The starting design is a 63-residue helical minibinder that rests its third and fourth helices against a 4'-phosphopantetheinyl transferase superfamily protein from a Sphingobacteriaceae bacterium. Every structure and binding outcome here comes from computation rather than measurement.

The target, possibly one domain of the full protein: MIHLEYINDELSLGMLNLQGFKAVNVLEEKREIERKGTLFLLKKMLNTESVELVYNELNRPFLKGRSEHISISHSHQWLAISIHNTVETGVDVELIREKVINIKHKFCCDAELEFAQNDIDKLTFLWCCKEAVYKAYGKKELEFKNIIVDSLDLKPRGEVNACIHFEDHIRNYKLMYRKFEGYFLALIAHEIR

The starting binder: MENLSDKEIFEILKQIIKNKDSLTDEQKKYKKYFQDKLSAERFSRLFFLYGRRSYDLVLDIYD

In silico complex, binder last:
Amino acid sequence: MIHLEYINDELSLGMLNLQGFKAVNVLEEKREIERKGTLFLLKKMLNTESVELVYNELNRPFLKGRSEHISISHSHQWLAISIHNTVETGVDVELIREKVINIKHKFCCDAELEFAQNDIDKLTFLWCCKEAVYKAYGKKELEFKNIIVDSLDLKPRGEVNACIHFEDHIRNYKLMYRKFEGYFLALIAHEIR
Amino acid sequence: MENLSDKEIFEILKQIIKNKDSLTDEQKKYKKYFQDKLSAERFSRLFFLYGRRSYDLVLDIYD
């Protein structure tokens, strides 16, 4: 099942459930299913029969010969791709798992810990937001704790602000988020000026 | 452990998950290090540098 969504004139979100791509019980075949799904979804989003996906030395994906910026995330059965025509983009999708409680102190600041406590929805939401921001920002020295996500009354879908405090400057982002089928997804909507 | 690169540690973690029922003594040390002592800074680097699957990998280590 494929879902295509135009967020605005510059930003699109594509989602693919990989259930229909079968693997014959080997690790290489699972990677092949993910690769085929990624190319399939990209071709649909770009309305083209050919696309050349390449990765740079920081493992960031790029479209060779094209100017659009992309972000790719895969978690279990779901693949998400965001495409922005002119600026860096970030998307993250994650299966909600109880074990996130065990790592919360490694990625949350104190305010985020107070907001989330042991709520796995909130903790997974925070991780997705931070990952999406990191992907859009693109500097390798950025740490989880440099990305601060505002507390909110978390709904199944909505918007949230996050900021980066890194190297004596501040960047602010608005994100869109949603919960679906036991997953969270976060997507950079735009940088806030 | 502080002398290993983040890439080397990431590869060791993948082997620990793959072979969880037959870990070497050295692999048991690495697993315990990640459960108990991995700094937030190093956690961030492992996630952001190698992290296409590190979320689930890290969660599975804490199993």

On the binder's third helix, Phe43, Phe47 and Phe48 gather around the target's Phe144, in an aromatic patch that includes Trp127 and Tyr134. Binder Ser44 hydrogen-bonds to the backbone of that same Phe144. On the fourth helix, Tyr55, Val58 and Leu59 cover a surface around target Val100 and Ile103, while binder Asp56 and Asp60 form salt bridges with target Arg97. Each step modifies the best design so far, called the template.

Step 1 combines p.Phe43Asp, p.Phe48Val and p.Tyr55Arg. Predicted binding trails that of the template by a wide margin. All three binder rings touched the target's aromatic patch, and two become charged groups while the third shrinks to valine. Lost hydrophobic contact is a plausible cause, though the variant cannot be placed reliably enough to check.

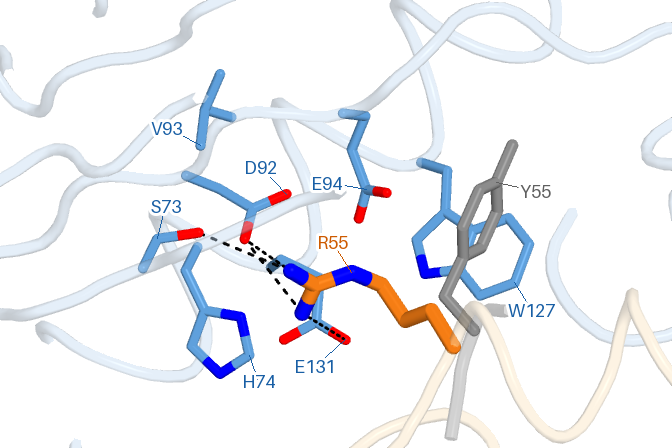
The p.Tyr55Arg change, with the old side chain gray, the new one orange, and target residues including Asp92, Glu94 and Trp127 blue. Dashes in these pictures mark polar contacts in a single prediction; the text counts only contacts that most of the models share.

With p.Glu41Asn and p.Asp56Ser in place in step 2, the target is predicted to be engaged far less well. The binder's two acids sat near like charges, target Glu143 and Glu94, but Asp56 also paired with target Arg97. Losing that salt bridge may outweigh any relief from repulsion, although the variant's position is uncertain.

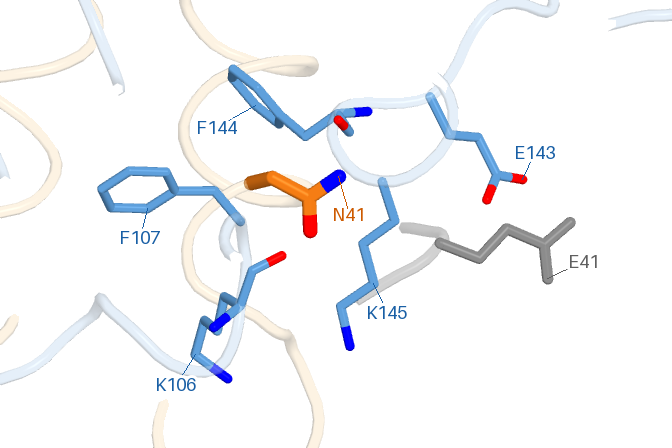
The p.Glu41Asn variant laid onto the earlier pose, near target Glu143, Phe144 and Lys145.

Step 3 brings p.Leu38Lys and p.Leu59Ile, and predicted affinity decreases. The binder's loop residue Leu38 grazed target Lys106, so a lysine there could be repelled. Binder Leu59 lay against target Arg97, Lys99, Val100 and Ile103, where isoleucine's branching near the backbone may fit less well. No dependable bound structure emerges to test either idea.

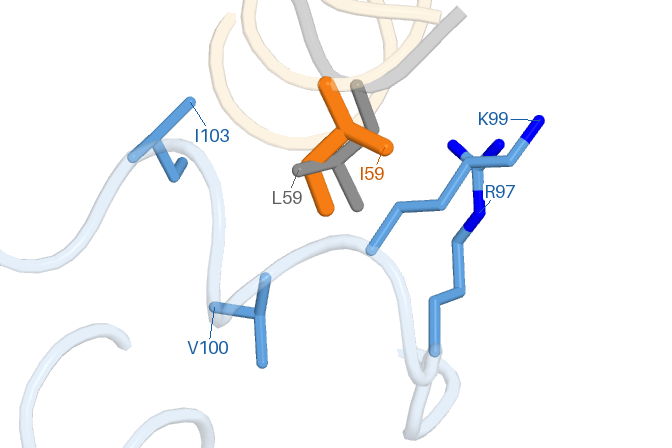
The p.Leu59Ile change beside target Arg97, Lys99, Val100 and Ile103.

Step 4 makes p.Arg53Lys, p.Asp56Ile and p.Leu59Gln on the fourth helix. Modelled binding falls far behind the template's. Position 53, previously near target Arg31, stays positive, while 56 loses the charge that paired with target Arg97 and 59 turns polar. These losses could loosen the helix's hold, but the new contacts cannot be assigned with confidence.

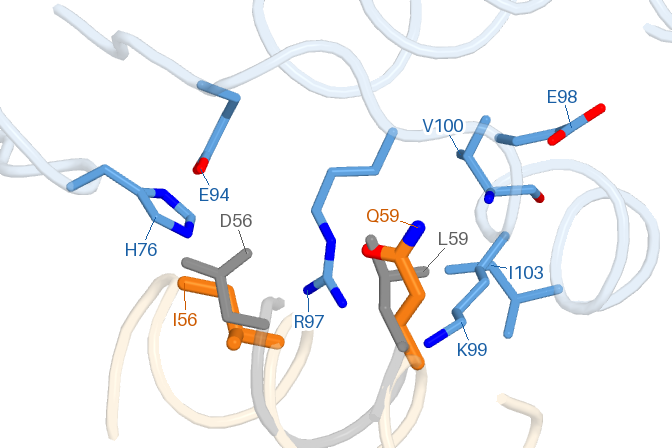
The p.Leu59Gln and p.Asp56Ile changes laid onto the earlier pose, near target His76, Arg97 and Ile103.

With p.Ile17Val alone in step 5, the target is engaged better in the prediction, and this variant becomes the template. Position 17 lies on the first helix, and neither side chain keeps a steady contact with the target. Elsewhere, binder Tyr62 loses its hydrogen bond to target Lys106. The contacts do not explain the gain.

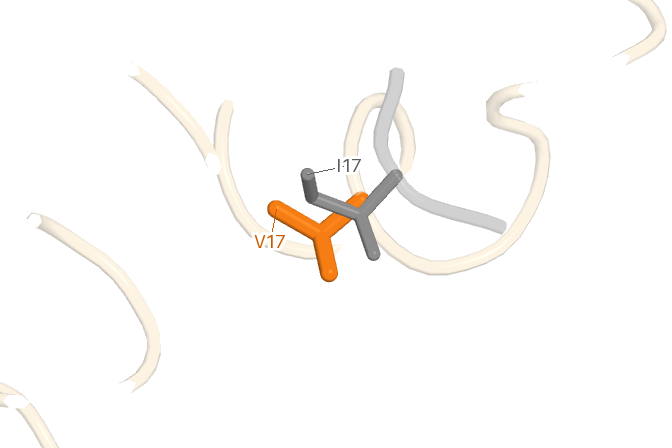
The p.Ile17Val change, with no target residue close enough to draw.

Step 6 tries p.Phe43Val, p.Phe48Lys and p.Arg52Glu. Computed affinity drops sharply. The binder settles differently, with its Lys48 bridging to target Glu131, though close to target Lys135, and its Glu52 bridging to target Arg31. Meanwhile, binder Val43 has no lasting contact, Phe48's broad footprint is gone and Ser44 loses its bond to the target backbone. The new salt bridges apparently cannot repay those losses.

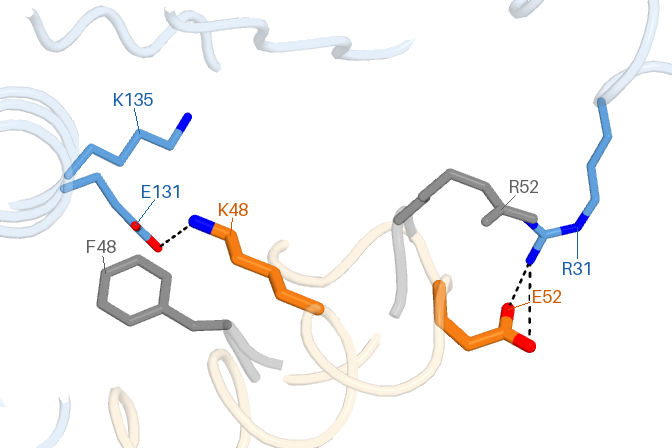
The p.Phe48Lys and p.Arg52Glu changes near target Arg31, Glu131 and Lys135, with the old binder laid onto the new pose.

Step 7 introduces p.Ser5Thr, p.Phe47His and p.Phe48Glu. Predicted binding far surpasses the template's, and all three carry forward. Where binder Phe47 met only target Phe144, His47 also reaches Trp127 and Tyr134 and hydrogen-bonds to Glu131. A ring with polar nitrogens seems well suited to an aromatic patch containing an acid.

Binder Glu48 trades phenylalanine's broad contact for a place against target Lys140 and a hydrogen bond to the backbone of Glu141. The whole binder repositions, bringing its Leu38 and Ala40 onto target Lys106. Thr5, in a binder loop, makes no steady contact, but no single change can be given the credit.

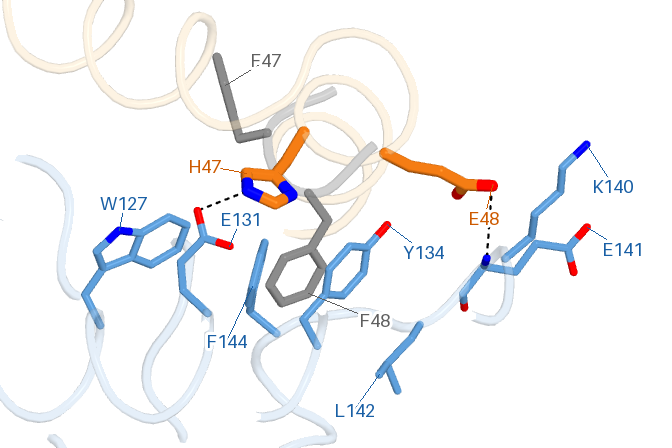
The p.Phe48Glu and p.Phe47His changes among target Trp127, Glu131, Tyr134, Lys140 and Glu141.

With p.Glu41Ile in step 8, modelled engagement is much worse. The change removes a like charge beside target Glu143 and lays isoleucine against Glu143 and Phe144. However, the binder moves, and its Phe43 loses touch with target Ile103 and Lys106. An attractive local swap may be disturbing the fit elsewhere.

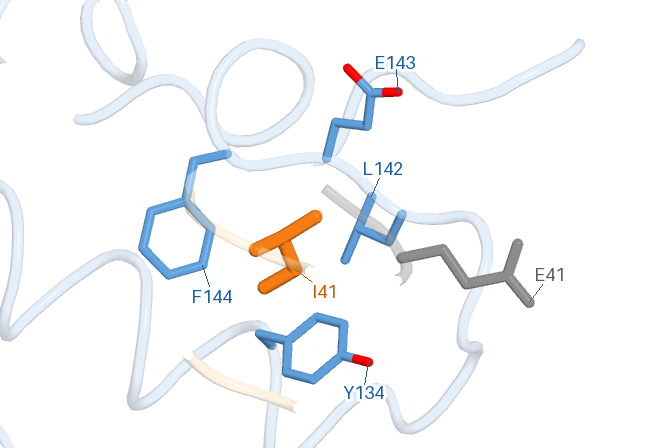
The p.Glu41Ile change near target Glu143 and Phe144, with the old binder laid onto the new pose.

Step 9 groups p.His47Phe, p.Val58Ile and p.Asp60Asn. Expected affinity decreases steeply. Binder Phe47 keeps histidine's neighbors but cannot hydrogen-bond to target Glu131. Position 58 leaves target Lys106 and only brushes Ile103, and position 60 exchanges its salt bridge with target Arg97 for a hydrogen bond to Lys99. The result fits a useful role for histidine's polar ring without isolating it.

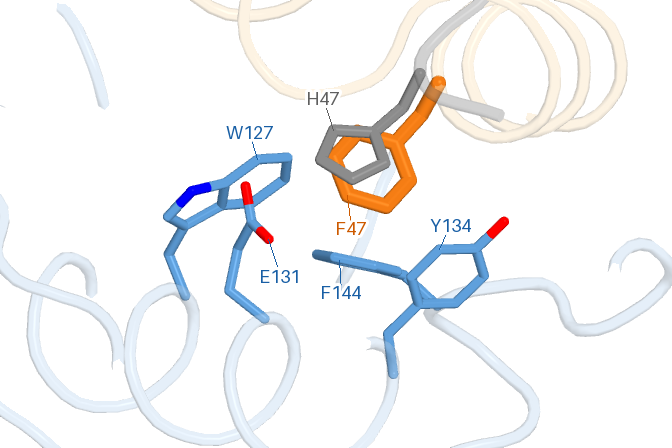
The p.His47Phe change among target Trp127, Glu131, Tyr134 and Phe144.

Step 10 pairs p.Ser44Asn with p.Arg52Lys. Computed binding surpasses that of the template, and both changes are kept. Binder Asn44 preserves serine's contact with target Glu143 and its bond to the Phe144 backbone. Binder Lys52 retains the salt bridges to target Asp92 and Glu94 and the bond to the His74 backbone that arginine makes in the current pose, and adds hydrogen bonds to Ser73 and the Val93 backbone. Its compact charged tip may fit this acidic site better, though either change could contribute.

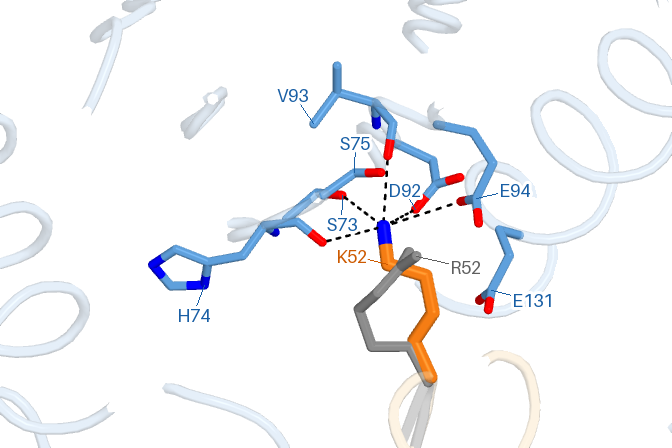
The p.Arg52Lys change beside target Ser73, His74, Asp92, Val93 and Glu94.

With p.Asn44His and p.Glu48Gln in step 11, the target is predicted to be held less well. Position 44 switches its hydrogen bonding from the backbone of target Phe144 to that of Lys140 and Leu142. Position 48 switches from the target's Glu141 backbone to that of Lys140, and loses its negative charge beside that lysine. Either the rerouted bonds or the missing charge could be responsible.

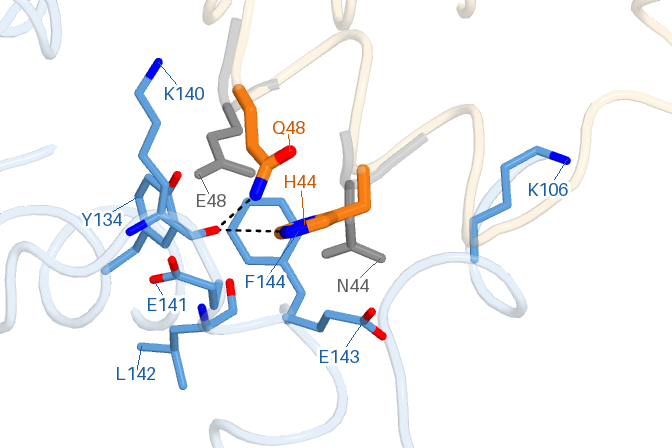
The p.Asn44His and p.Glu48Gln changes along the target stretch from Lys140 to Phe144.

Step 12 applies p.Glu48Thr, p.Leu49Gln and p.Leu59Tyr. Predicted affinity falls a long way. Binder Thr48 still touches target Lys140 but loses the Glu141 backbone bond, and position 49 skims target Asn59 as before. Binder Tyr59 gains bonds to the backbone of target Arg97 and Lys99, yet both it and binder Phe43 lose target Ile103. Uncovering that hydrophobic residue may be part of the cost.

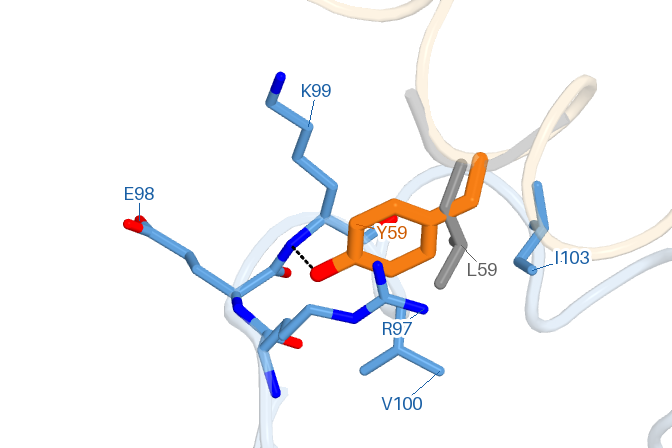
The p.Leu59Tyr change beside target Arg97, Lys99, Val100 and Ile103.

Step 13 is p.Asp63Glu, and modelled binding resembles the template's. Either acid at the binder's C-terminus makes only glancing contact with target Lys99, so the extra length seems to matter little. The template keeps Asp63.

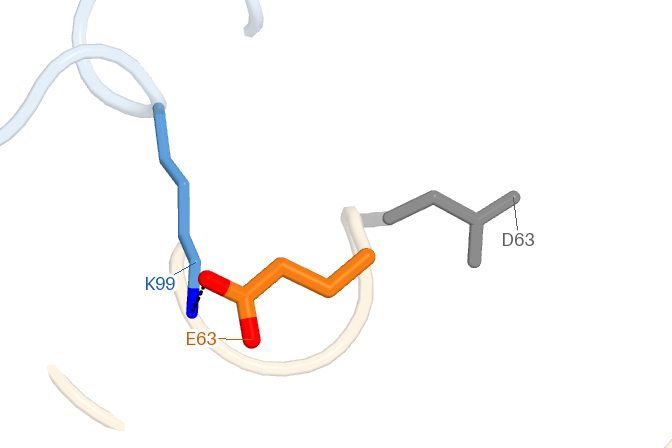
The p.Asp63Glu change near target Lys99.

With p.Leu38Phe, p.Ala40Gly and p.Asp60Ser in step 14, computed engagement is worse. Position 38 still bonds to target Lys106 through its own backbone, but binder Gly40 hardly reaches that lysine, and Ser60 gives up the salt bridge to target Arg97. Glycine may also make the third helix less stable, though the effects cannot be separated.

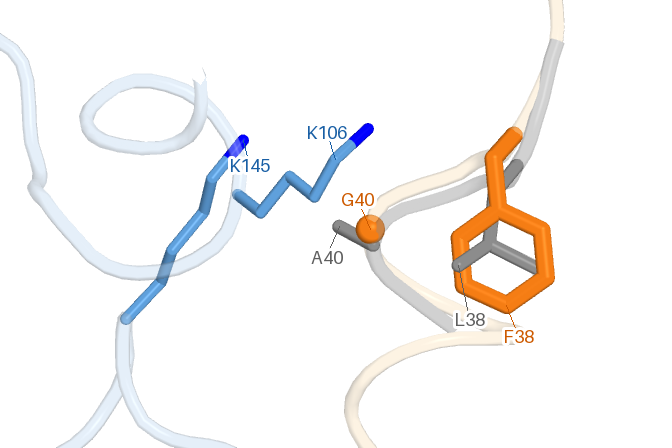
The p.Ala40Gly and p.Leu38Phe changes near target Lys106 and Lys145.

Step 15 makes p.Asn44Ser, p.Lys52Arg and p.Tyr55Leu, and expected affinity decreases. Binder Ser44 keeps asparagine's contacts, whereas Arg52 lacks lysine's links to target Ser73, Asp92 and Val93. Leucine at 55 touches target Trp127 but misses Glu94 and Ile103, which tyrosine reached. Because the first two changes undo step 10, leucine's own effect is unclear.

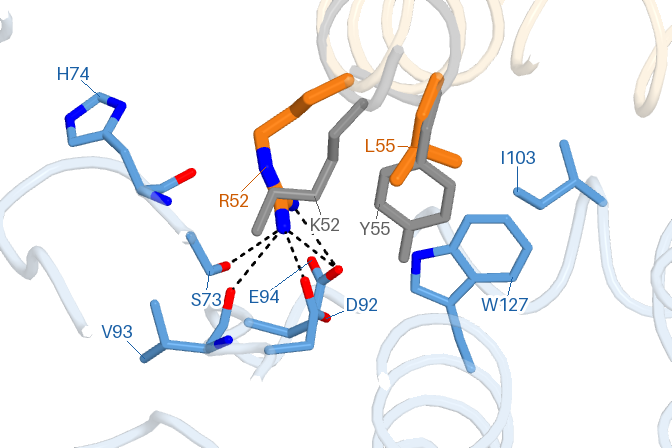
The p.Lys52Arg and p.Tyr55Leu changes near target Asp92, Glu94, Ile103 and Trp127.

Step 16 tests p.Asp60Gln. Predicted binding is much like that of the template, which stays as it is. The salt bridge to target Arg97 disappears, and glutamine finds no regular partner. That bridge appears dispensable, perhaps because binder Asp56 also pairs with the arginine. This hints that the losses in steps 9 and 14 owe more to their other changes.

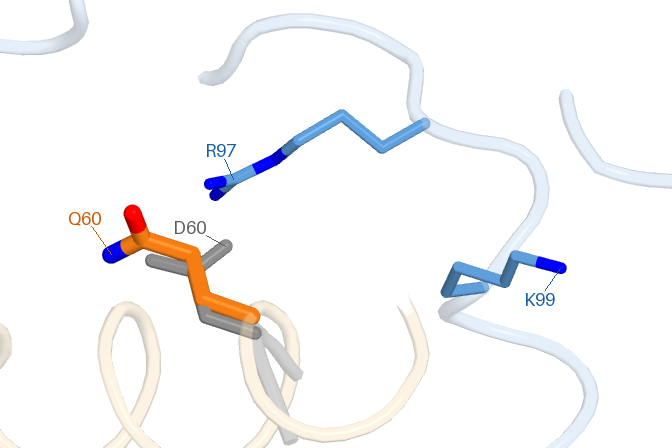
The p.Asp60Gln change near target Arg97 and Lys99.

With p.Leu38Phe and p.Phe43Trp in step 17, the target is expected to be engaged far more weakly. The binder's backbone at 38 loses its bond to target Lys106. Tryptophan at 43 keeps target Ile103 and Lys106 but loses Trp127. Since Phe38 held the backbone bond in step 14, the larger ring at 43 is a reasonable suspect, though it is not tested alone.

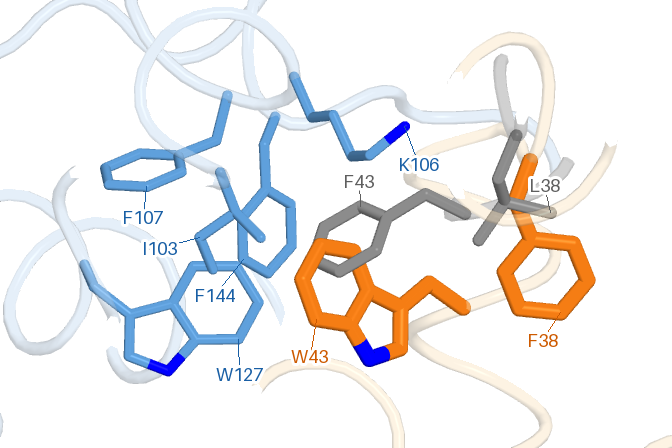
The p.Phe43Trp and p.Leu38Phe changes near target Ile103, Lys106 and Trp127.

Step 18 makes p.Asn44Tyr, and modelled affinity decreases greatly. Tyrosine leans on target Glu143 and Phe144 and hydrogen-bonds to the Lys106 backbone, but the bond to the Phe144 backbone is gone. Serine and asparagine can both make that bond, while histidine and tyrosine do not, suggesting that this position suits a small polar side chain.

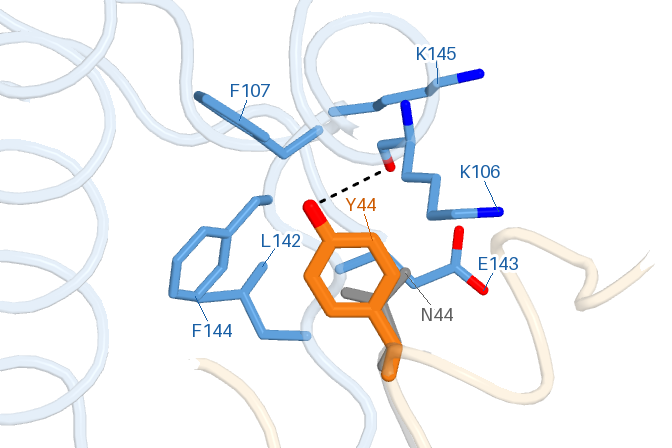
The p.Asn44Tyr change beside target Lys106, Glu143 and Phe144.

The best design overall is the template from step 10, carrying p.Ser5Thr, p.Ile17Val, p.Ser44Asn, p.Phe47His, p.Phe48Glu and p.Arg52Lys. It is predicted to bind far better than the starting design, and its interface is modelled with confidence.

Its sequence: MENLTDKEIFEILKQIVKNKDSLTDEQKKYKKYFQDKLSAERFNRLHELYGKRSYDLVLDIYD

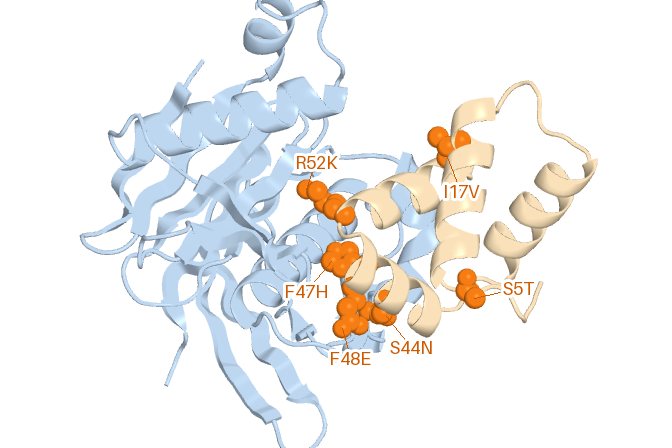
The final complex, with the target pale blue, the binder pale orange and the side chains that differ from the start as orange spheres.

For this target, the predictions favor a hydrophobic center surrounded by precisely placed polar groups. Binder Phe43 and Tyr55 cover target Ile103 and Trp127, with binder Leu59 adding to the cover on Ile103. At 47, the preferred design has histidine, which can sit among aromatics while bonding to target Glu131. At 52 it has lysine, matching target Asp92 and Glu94 and the nearby backbone. A small polar residue at 44 and glutamate at 48 hold the target backbone at Phe144 and Glu141, and an acid at 56 meets target Arg97. Most of these preferences come from grouped changes, so they are best read as a set.

The predictions disfavor a bulky ring at 44, isoleucine in place of binder Glu41, and combinations that replace the binder's Phe43, Asp56 or Leu59. They tolerate glutamine at 60 and glutamate at 63, and they prefer valine to isoleucine at 17, away from the interface. New hydrogen bonds or salt bridges are not enough in themselves: the predictions favor adding them while the hydrophobic center and the bonds to the target's backbone stay in place.